# Variants of a minibinder against the chaperone NapD

The target is the chaperone NapD from Aggregatibacter.

Target sequence: MNKTEILSMEEAKDWHVVGLVVQGNPKKIPAIRTALLAIPHTEVPTFDEKIGKIVAVMQSHDQHILLNNMESVKDIDGVITVSLIYHQQDEQSE

Starting binder sequence: SKLRRKHRKLLAIGEVFVKGFGLATKLEKLREILRELAKQFMDSPKEFNAGMKVVDKFVEEVKAQQ

Modelled complex:
């Protein structure tokens, strides 16, 4: 049987997803959003410039890569805090 | 498992939205965002429909907390 092609992070043997709330300077939210979207496997489903908050979701097949990517968010100009709200891990079971 | 991970990604986004922006004023926007993401993530109408069942269950759970 031909399987659907393995084309995405969702098919990795080990898989992590985290949800973050990024608080930043309201005037810099558009630039922060752009910088977040440049991080591999990172999405920004929504944000609110008025209150300076961005919802970001990151995925990785490797916990250390994920931690490094999360830490890099703190270095983005205008970011005040990064809060980990959600973390899910999925290991392929036998 | 690919579909399960897509469902988990939708739920992760929903959870962060709810905790990040508050509960009472966001249900319609929450569902709209998750629906658009399901369109993006899912490879077929069948997968989209399954994804929307997950979304609707989540939204109902959030509504019940209000």
């Amino acid at each position: 049987m031909n399987k659907t092609e393995i084309l995405s992070m969702e098919e990795a043997k080990d898989w992590h997803v985290v949800g973050l709330v990024v608080q930043g300077n309201p005037k810099k939210i558009p630039a922060i959003r752009t910088a977040l979207l440049a991080i591999p496997h990172t999405e920004v489903p929504t944000f609110d410039e008025k209150i300076g908050k961005i919802v970001a979701v990151m995925q990785s097949h490797d916990q250390h890569i994920l931690l490094n990517n999360m830490e890099s968010v703190k270095d983005i100009d205008g970011v005040i805090t990064v809060s980990l709200i959600y973390h899910q891990q999925d290991e392929q079971s036998e | 498992s690919k579909l399960r991970r897509k469902h988990r990604k939708l739920l992760a986004i929903g959870e962060v939205f709810v905790k990040g922006f508050g509960l009472a004023t966001k249900l319609e926007k929450l569902r709209e965002i998750l629906r658009e993401l399901a369109k993006q993530f899912m490879d077929s109408p069948k997968e989209f429909n399954a994804g929307m069942k997950v979304v609707d269950k989540f939204v109902e759970e959030v509504k019940a907390q209000q």

All structures here are computed, so every effect on binding is a prediction rather than a measurement.

## F17S

F17, in the binder's first helix, rests against target T46. What happens when it becomes serine?

Prediction: Computed binding goes down, and the variant has no reliable placement on the target. Serine is probably too small and polar to replace the ring's hydrophobic packing. The starting design remains the incumbent, the best so far.

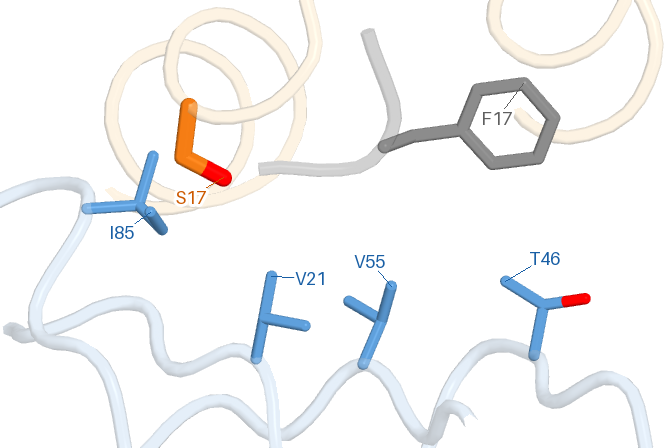
F17S overlaid on the earlier pose near target T46 and V55, with the old side chain gray, the new one orange and target residues blue. Each close-up shows one of several predicted models, with close polar atoms joined by dashes; the text counts only contacts that most of the models share.

## R5Y and K9H

In helix 1, binder R5 hydrogen-bonds to the target backbone and forms a salt bridge with target D90, while binder K9 pairs with target E10 and E43. How do tyrosine and histidine compare?

Prediction: The variant scores below the incumbent, and its binding mode is uncertain. Losing positive charge beside acidic target residues is a likely cause, though either edit could be responsible.

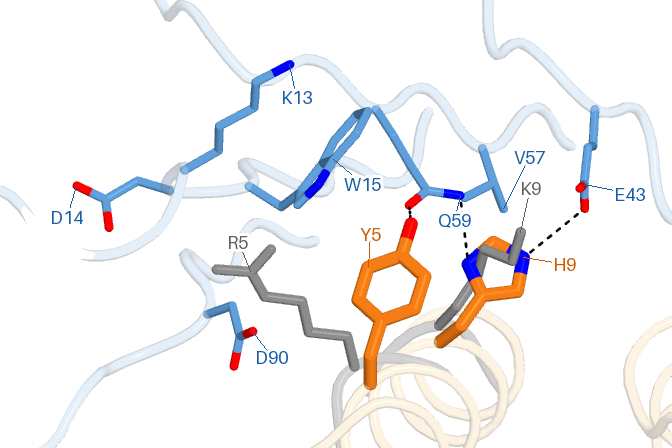
R5Y and K9H near target W15, E43 and D90.

## R4P and V16I

Binder R4 pairs with target D90, and binder V16, further along helix 1, touches target G19, V55 and I85. What do proline and isoleucine do here?

Prediction: Predicted binding is essentially unchanged, and neither edit is kept. P4 makes no lasting contact, while I16 meets target G19, V57 and Y86. Isoleucine may preserve valine-like packing, or the edits may offset each other.

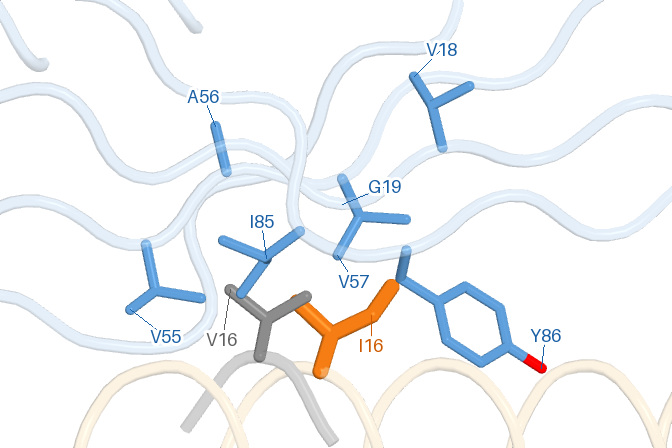
V16I among target G19, V55, V57 and Y86.

## R8K and K9T

Binder R8, in helix 1, lies against target W15 and Q88 and pairs with D90; binder K9 pairs with target E10 and E43. What if they become lysine and threonine?

Prediction: Predicted binding is weaker, with no dependable model of the complex. Threonine cannot form salt bridges, and lysine lacks arginine's flat end group for packing, so both edits may contribute.

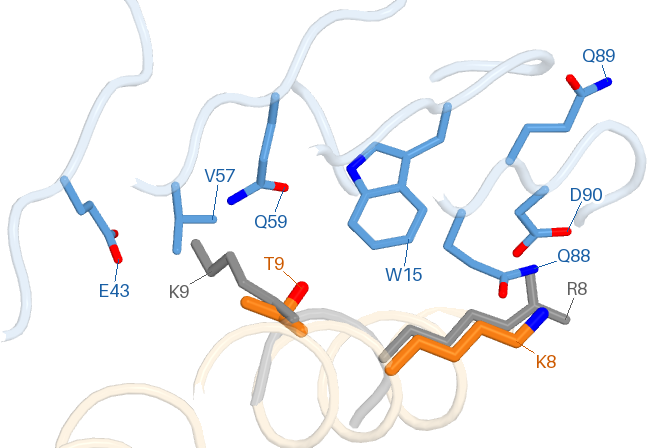
R8K and K9T beside target W15, E43, Q88 and D90.

## V16L

Binder V16 sits on the target's strands at G19, V55 and I85. How does leucine fare there?

Prediction: The edit is expected to hurt, and the new contacts cannot be assigned with confidence. Isoleucine is tolerated alongside R4P, so shape may matter more than size: valine and isoleucine branch next to the backbone, leucine further out.

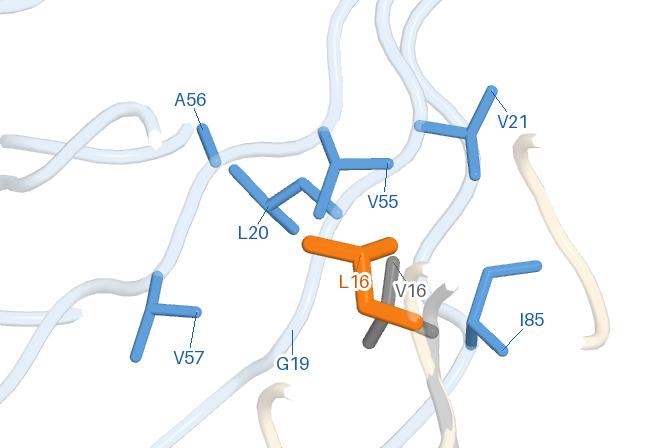
V16L overlaid on the earlier pose near target G19, V55 and I85.

## F21E

Binder F21, in helix 1, nestles among target T46, F47, D48, I51, K53 and V55. What follows from making it glutamate?

Prediction: Predicted binding is reduced, and no clear pose emerges. Although target K53 offers an opposite charge, glutamate probably suits this partly hydrophobic site poorly and may be repelled by target D48.

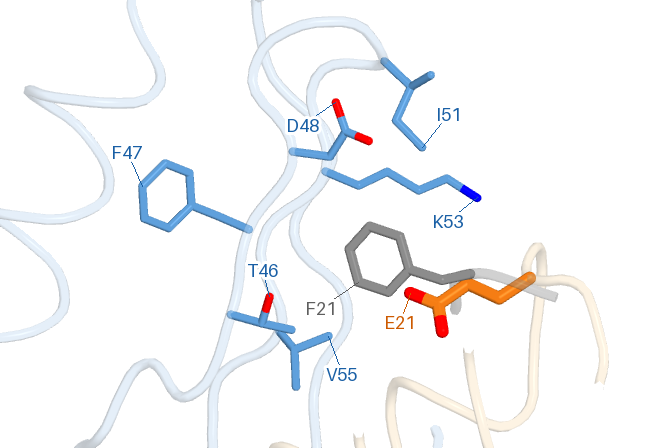
F21E overlaid on the earlier pose near target D48, I51, K53 and V55.

## R8Y

Binder R8 touches target W15 and Q88 and forms a salt bridge with D90. What does tyrosine do in its place?

Prediction: Computed binding goes up sharply, and this variant becomes the incumbent. Y8 touches the same target residues without the salt bridge. Elsewhere, binder L11 gains contact with target Y86, and binder K2 shifts from target E11 to E10. Aromatic packing beside target W15 appears to be worth more here than a charge pair.

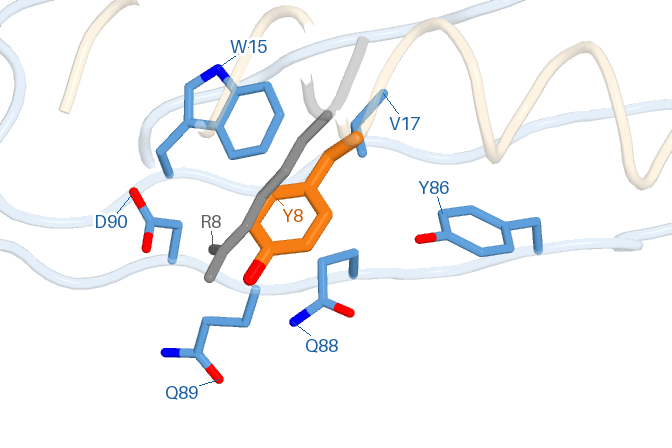
R8Y beside target W15, Q88 and D90.

## R5Y and Y8N

Binder R5 hydrogen-bonds to the backbone of target M9, E10, A12 and D90, while binder Y8 covers target W15, Q88 and D90. What if they become tyrosine and asparagine, respectively?

Prediction: The variant scores far below the incumbent and cannot be placed reliably. It gives up both arginine's charged, hydrogen-bonding tip and the ring at position 8; either loss could explain the drop.

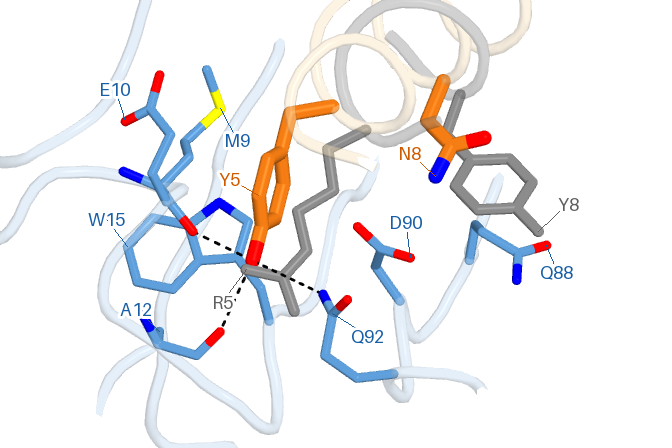
R5Y and Y8N near target E10, W15, Q88 and D90.

## K2Y and L11Y

In helix 1, binder K2 touches target E10 and binder L11 touches target Y86. How does tyrosine at both positions compare?

Prediction: Computed binding goes down. Each tyrosine keeps its predecessor's partner, so the contacts do not explain the result. Lost charge at position 2 or extra bulk at position 11 could be responsible.

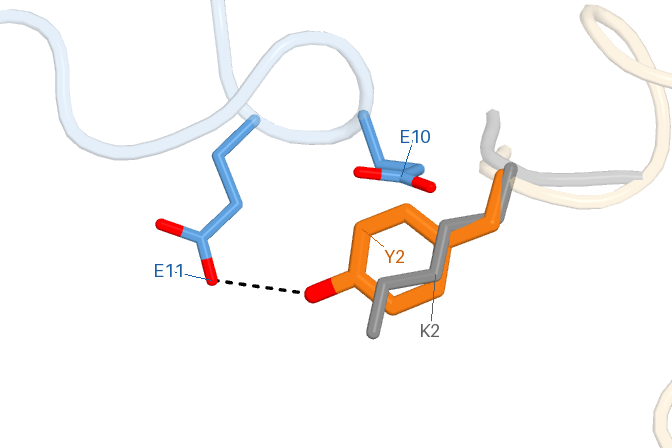
K2Y beside target E10 and E11.

## K2R

Binder K2 lies against E10, in a target helix. What changes with arginine?

Prediction: The variant scores about level with the incumbent and is not kept. R2 touches target E10 and adds a salt bridge with E11, perhaps worth little because water competes for such charges.

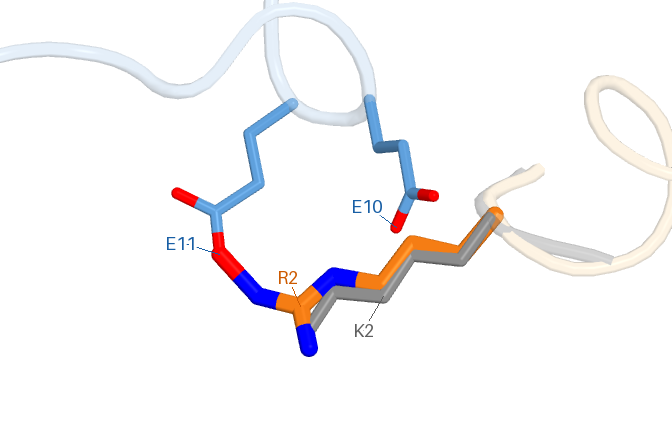
K2R beside target E10 and E11.

## R5D and K19R

Binder R5 bonds to the target backbone and pairs with D90, while binder K19, also in helix 1, leans on target I85. What is the effect of aspartate at 5 and arginine at 19?

Prediction: Predicted binding is much weaker, and the pose is unresolved. Reversing the charge near target E10 and D90 seems the likelier cause, but this variant cannot separate the edits.

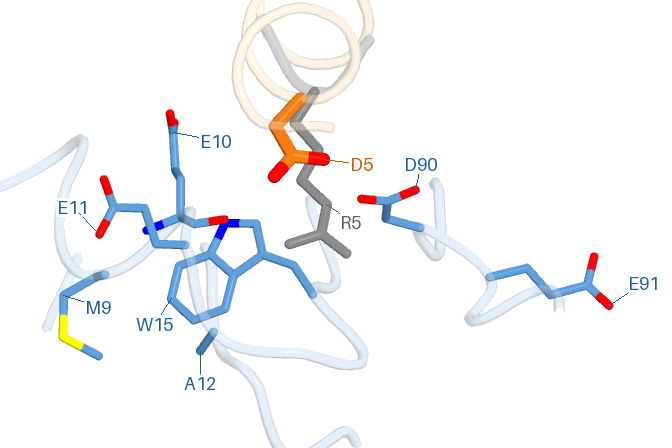
R5D near target E10, W15 and D90.

## R4A

Binder R4 rests on target D90 and forms a salt bridge with it. What happens with alanine?

Prediction: Predicted binding is reduced. A4 has no stable target partner, although the backbone of binder S1 gains a hydrogen bond to target D90. The lost salt bridge may matter, but only in some contexts, since R4P with V16I also removes it at no net cost.

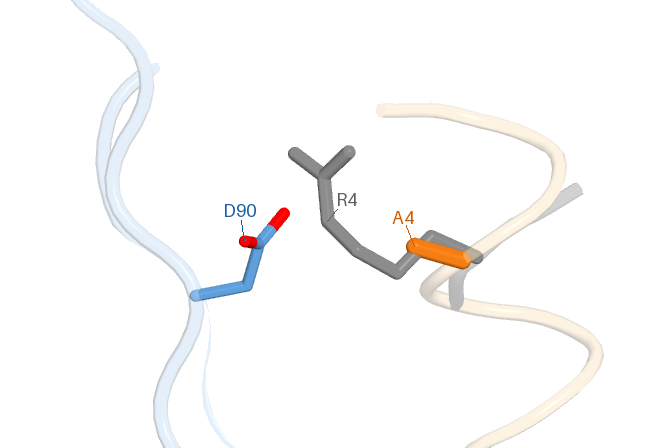
R4A beside target D90.

## F17L

In the incumbent, binder F17 contacts target T46 and V55. How does leucine compare?

Prediction: Predicted binding is improved, and F17L joins R8Y in the incumbent. L17 touches only target V55, but binder I13, V16 and F21 gain contacts with target V55, V21 and I54, respectively. Leucine may let the helix settle closer to the strands while supplying hydrophobic packing that serine cannot.

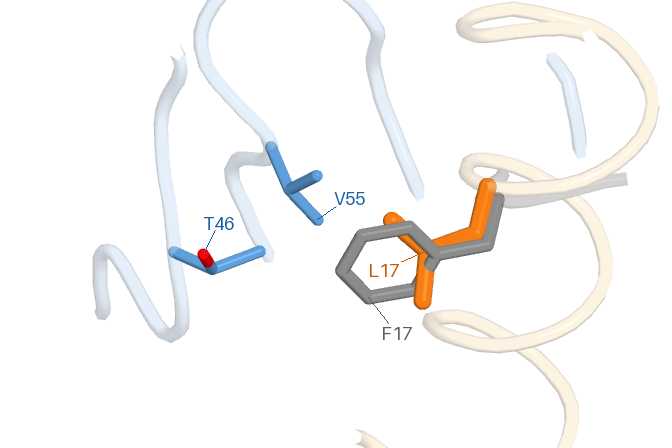
F17L beside target T46 and V55.

## K2R, with L17 in place

Binder K2 now only grazes target E10. What does arginine do in this setting?

Prediction: Computed binding holds about steady, and lysine stays. R2 again reaches target E10 and pairs with E11, suggesting that an added salt bridge at this end of the helix brings little.

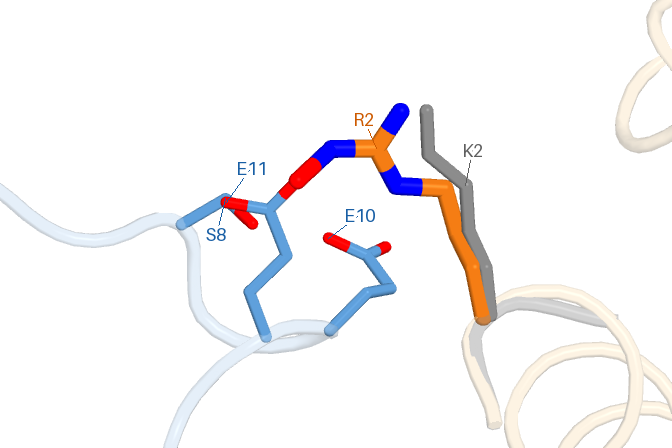
K2R near target S8, E10 and E11.

## R5D

Binder R5 touches target W15, pairs with D90 and hydrogen-bonds to the backbone of M9, E10, A12 and D90. What does aspartate do as the only edit?

Prediction: Computed binding goes down steeply. D5 merely brushes target W15, binder Y8 loses its contact with that residue, and binder S1 lets go of target Q92. Aspartate cannot donate arginine's hydrogen bonds and probably repels the nearby acids, loosening the surrounding interface.

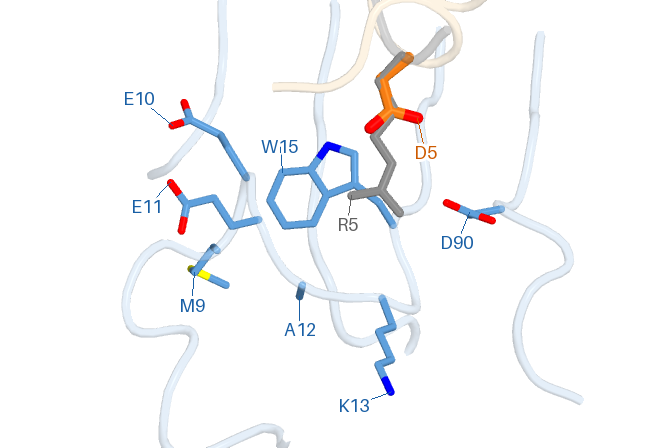
R5D among target M9, E10, A12, W15 and D90.

## I13V

Binder I13, in helix 1, meets target P45, V55 and V57. What if it is shortened to valine?

Prediction: Predicted binding is about the same, so the incumbent stands. V13 keeps target P45 and V55 but no longer reaches V57, suggesting that isoleucine's extra carbon is dispensable.

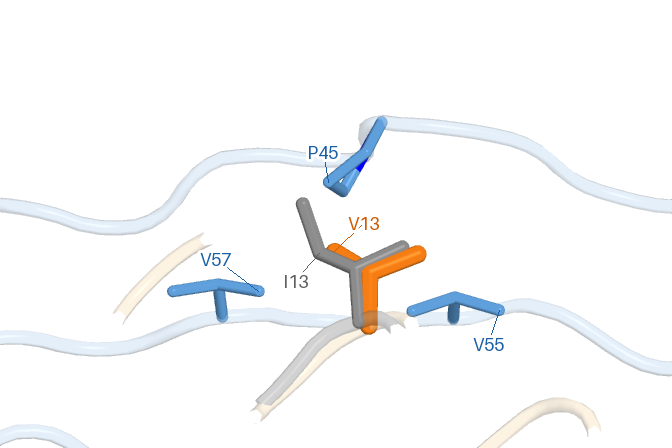
I13V beside target P45, V55 and V57.

## I13V and L37V

Binder L37, in helix 2, touches target P45, while binder I13 touches target P45, V55 and V57. What happens when both become valine?

Prediction: The variant scores above the incumbent, and both edits are carried forward. Both valines contact target P45, and V13 retains target V55. Binder K6 gains contact with target E10, and binder K9 with target V57 and Q59. Since I13V alone is neutral, L37V makes the difference, either by itself or in combination. Smaller side chains around target P45 may allow a closer fit.

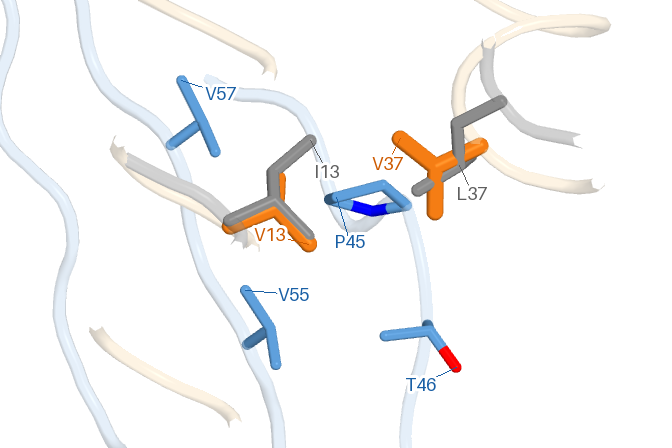
I13V and L37V near target P45, T46, V55 and V57.

## F41Y

Binder F41, in helix 2, lies against target P45. What does adding tyrosine's hydroxyl do?

Prediction: The edit is expected to make little difference and is not adopted. Y41 keeps target P45 and hydrogen-bonds to E43, which may simply replace a bond to water.

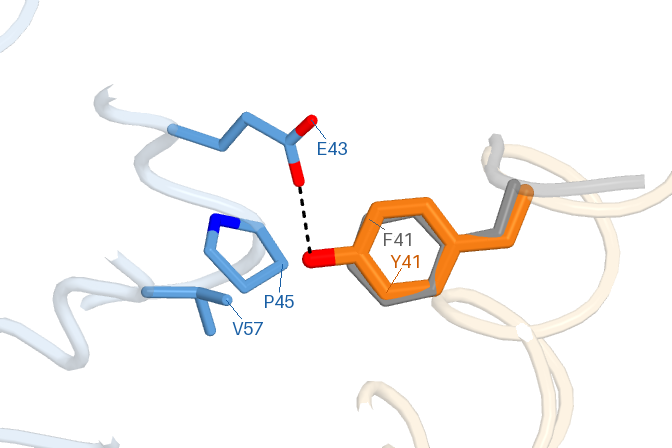
F41Y beside target E43 and P45.

## G20A and I33A

The backbone of binder G20, in helix 1, hydrogen-bonds to target K53, and binder I33, in helix 2, touches target T46. How does alanine at both positions fare?

Prediction: Predicted binding is roughly unchanged, and neither edit is kept. A20 retains the hydrogen bond and touches target V21, while A33 has no persistent contact. Binder K6, L17 and F21 lose contact with target E10, V55 and V21, respectively. Gains and losses may cancel, or all may be minor.

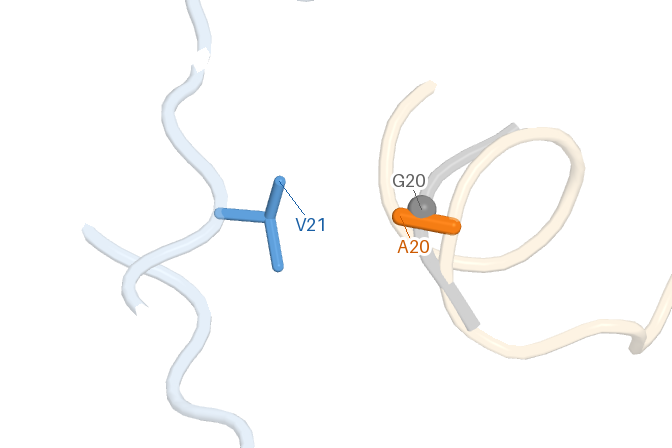
G20A beside target V21.

## The overall best: R8Y, I13V, F17L and L37V

The last incumbent has far stronger predicted binding than the starting design, and its interface is modelled with confidence.

Final binder sequence: SKLRRKHYKLLAVGEVLVKGFGLATKLEKLREILREVAKQFMDSPKEFNAGMKVVDKFVEEVKAQQ

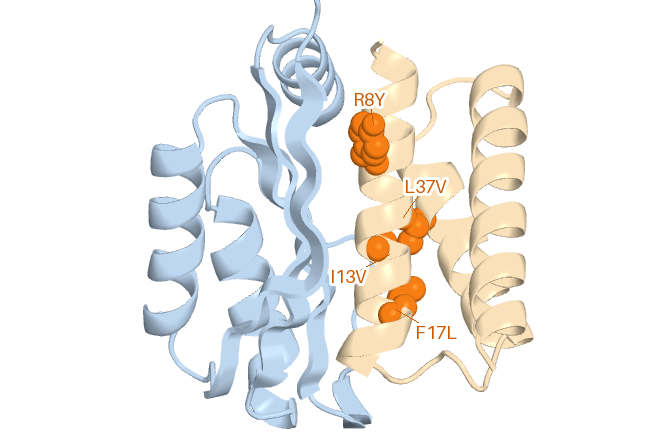
The final complex, with the target pale blue, the binder pale orange and side chains that differ from the start as orange spheres.

## What does this target want from a binder?

The predictions favor an interface carried mainly by helix 1, with positive charge facing target E10, E43 and D90. Binder R5 is the clearest case, combining a salt bridge with hydrogen bonds to the target backbone. Binder R4 and K9 also look worth keeping, though the evidence is mixed for R4 and comes only from paired edits for K9. At binder position 8, tyrosine against target W15 is strongly favored over arginine.

Over the target's strands and its P45 loop, the predictions favor compact hydrophobic side chains on the binder: valine or perhaps isoleucine at 16, leucine at 17, and valines together at 13 and 37. The larger phenylalanine appears well suited to position 21.

Extra polar contacts from binder positions 2 and 41 bring no clear computed gain. The predictions argue against leucine at 16, serine at 17, glutamate at 21 and, above all, aspartate at 5.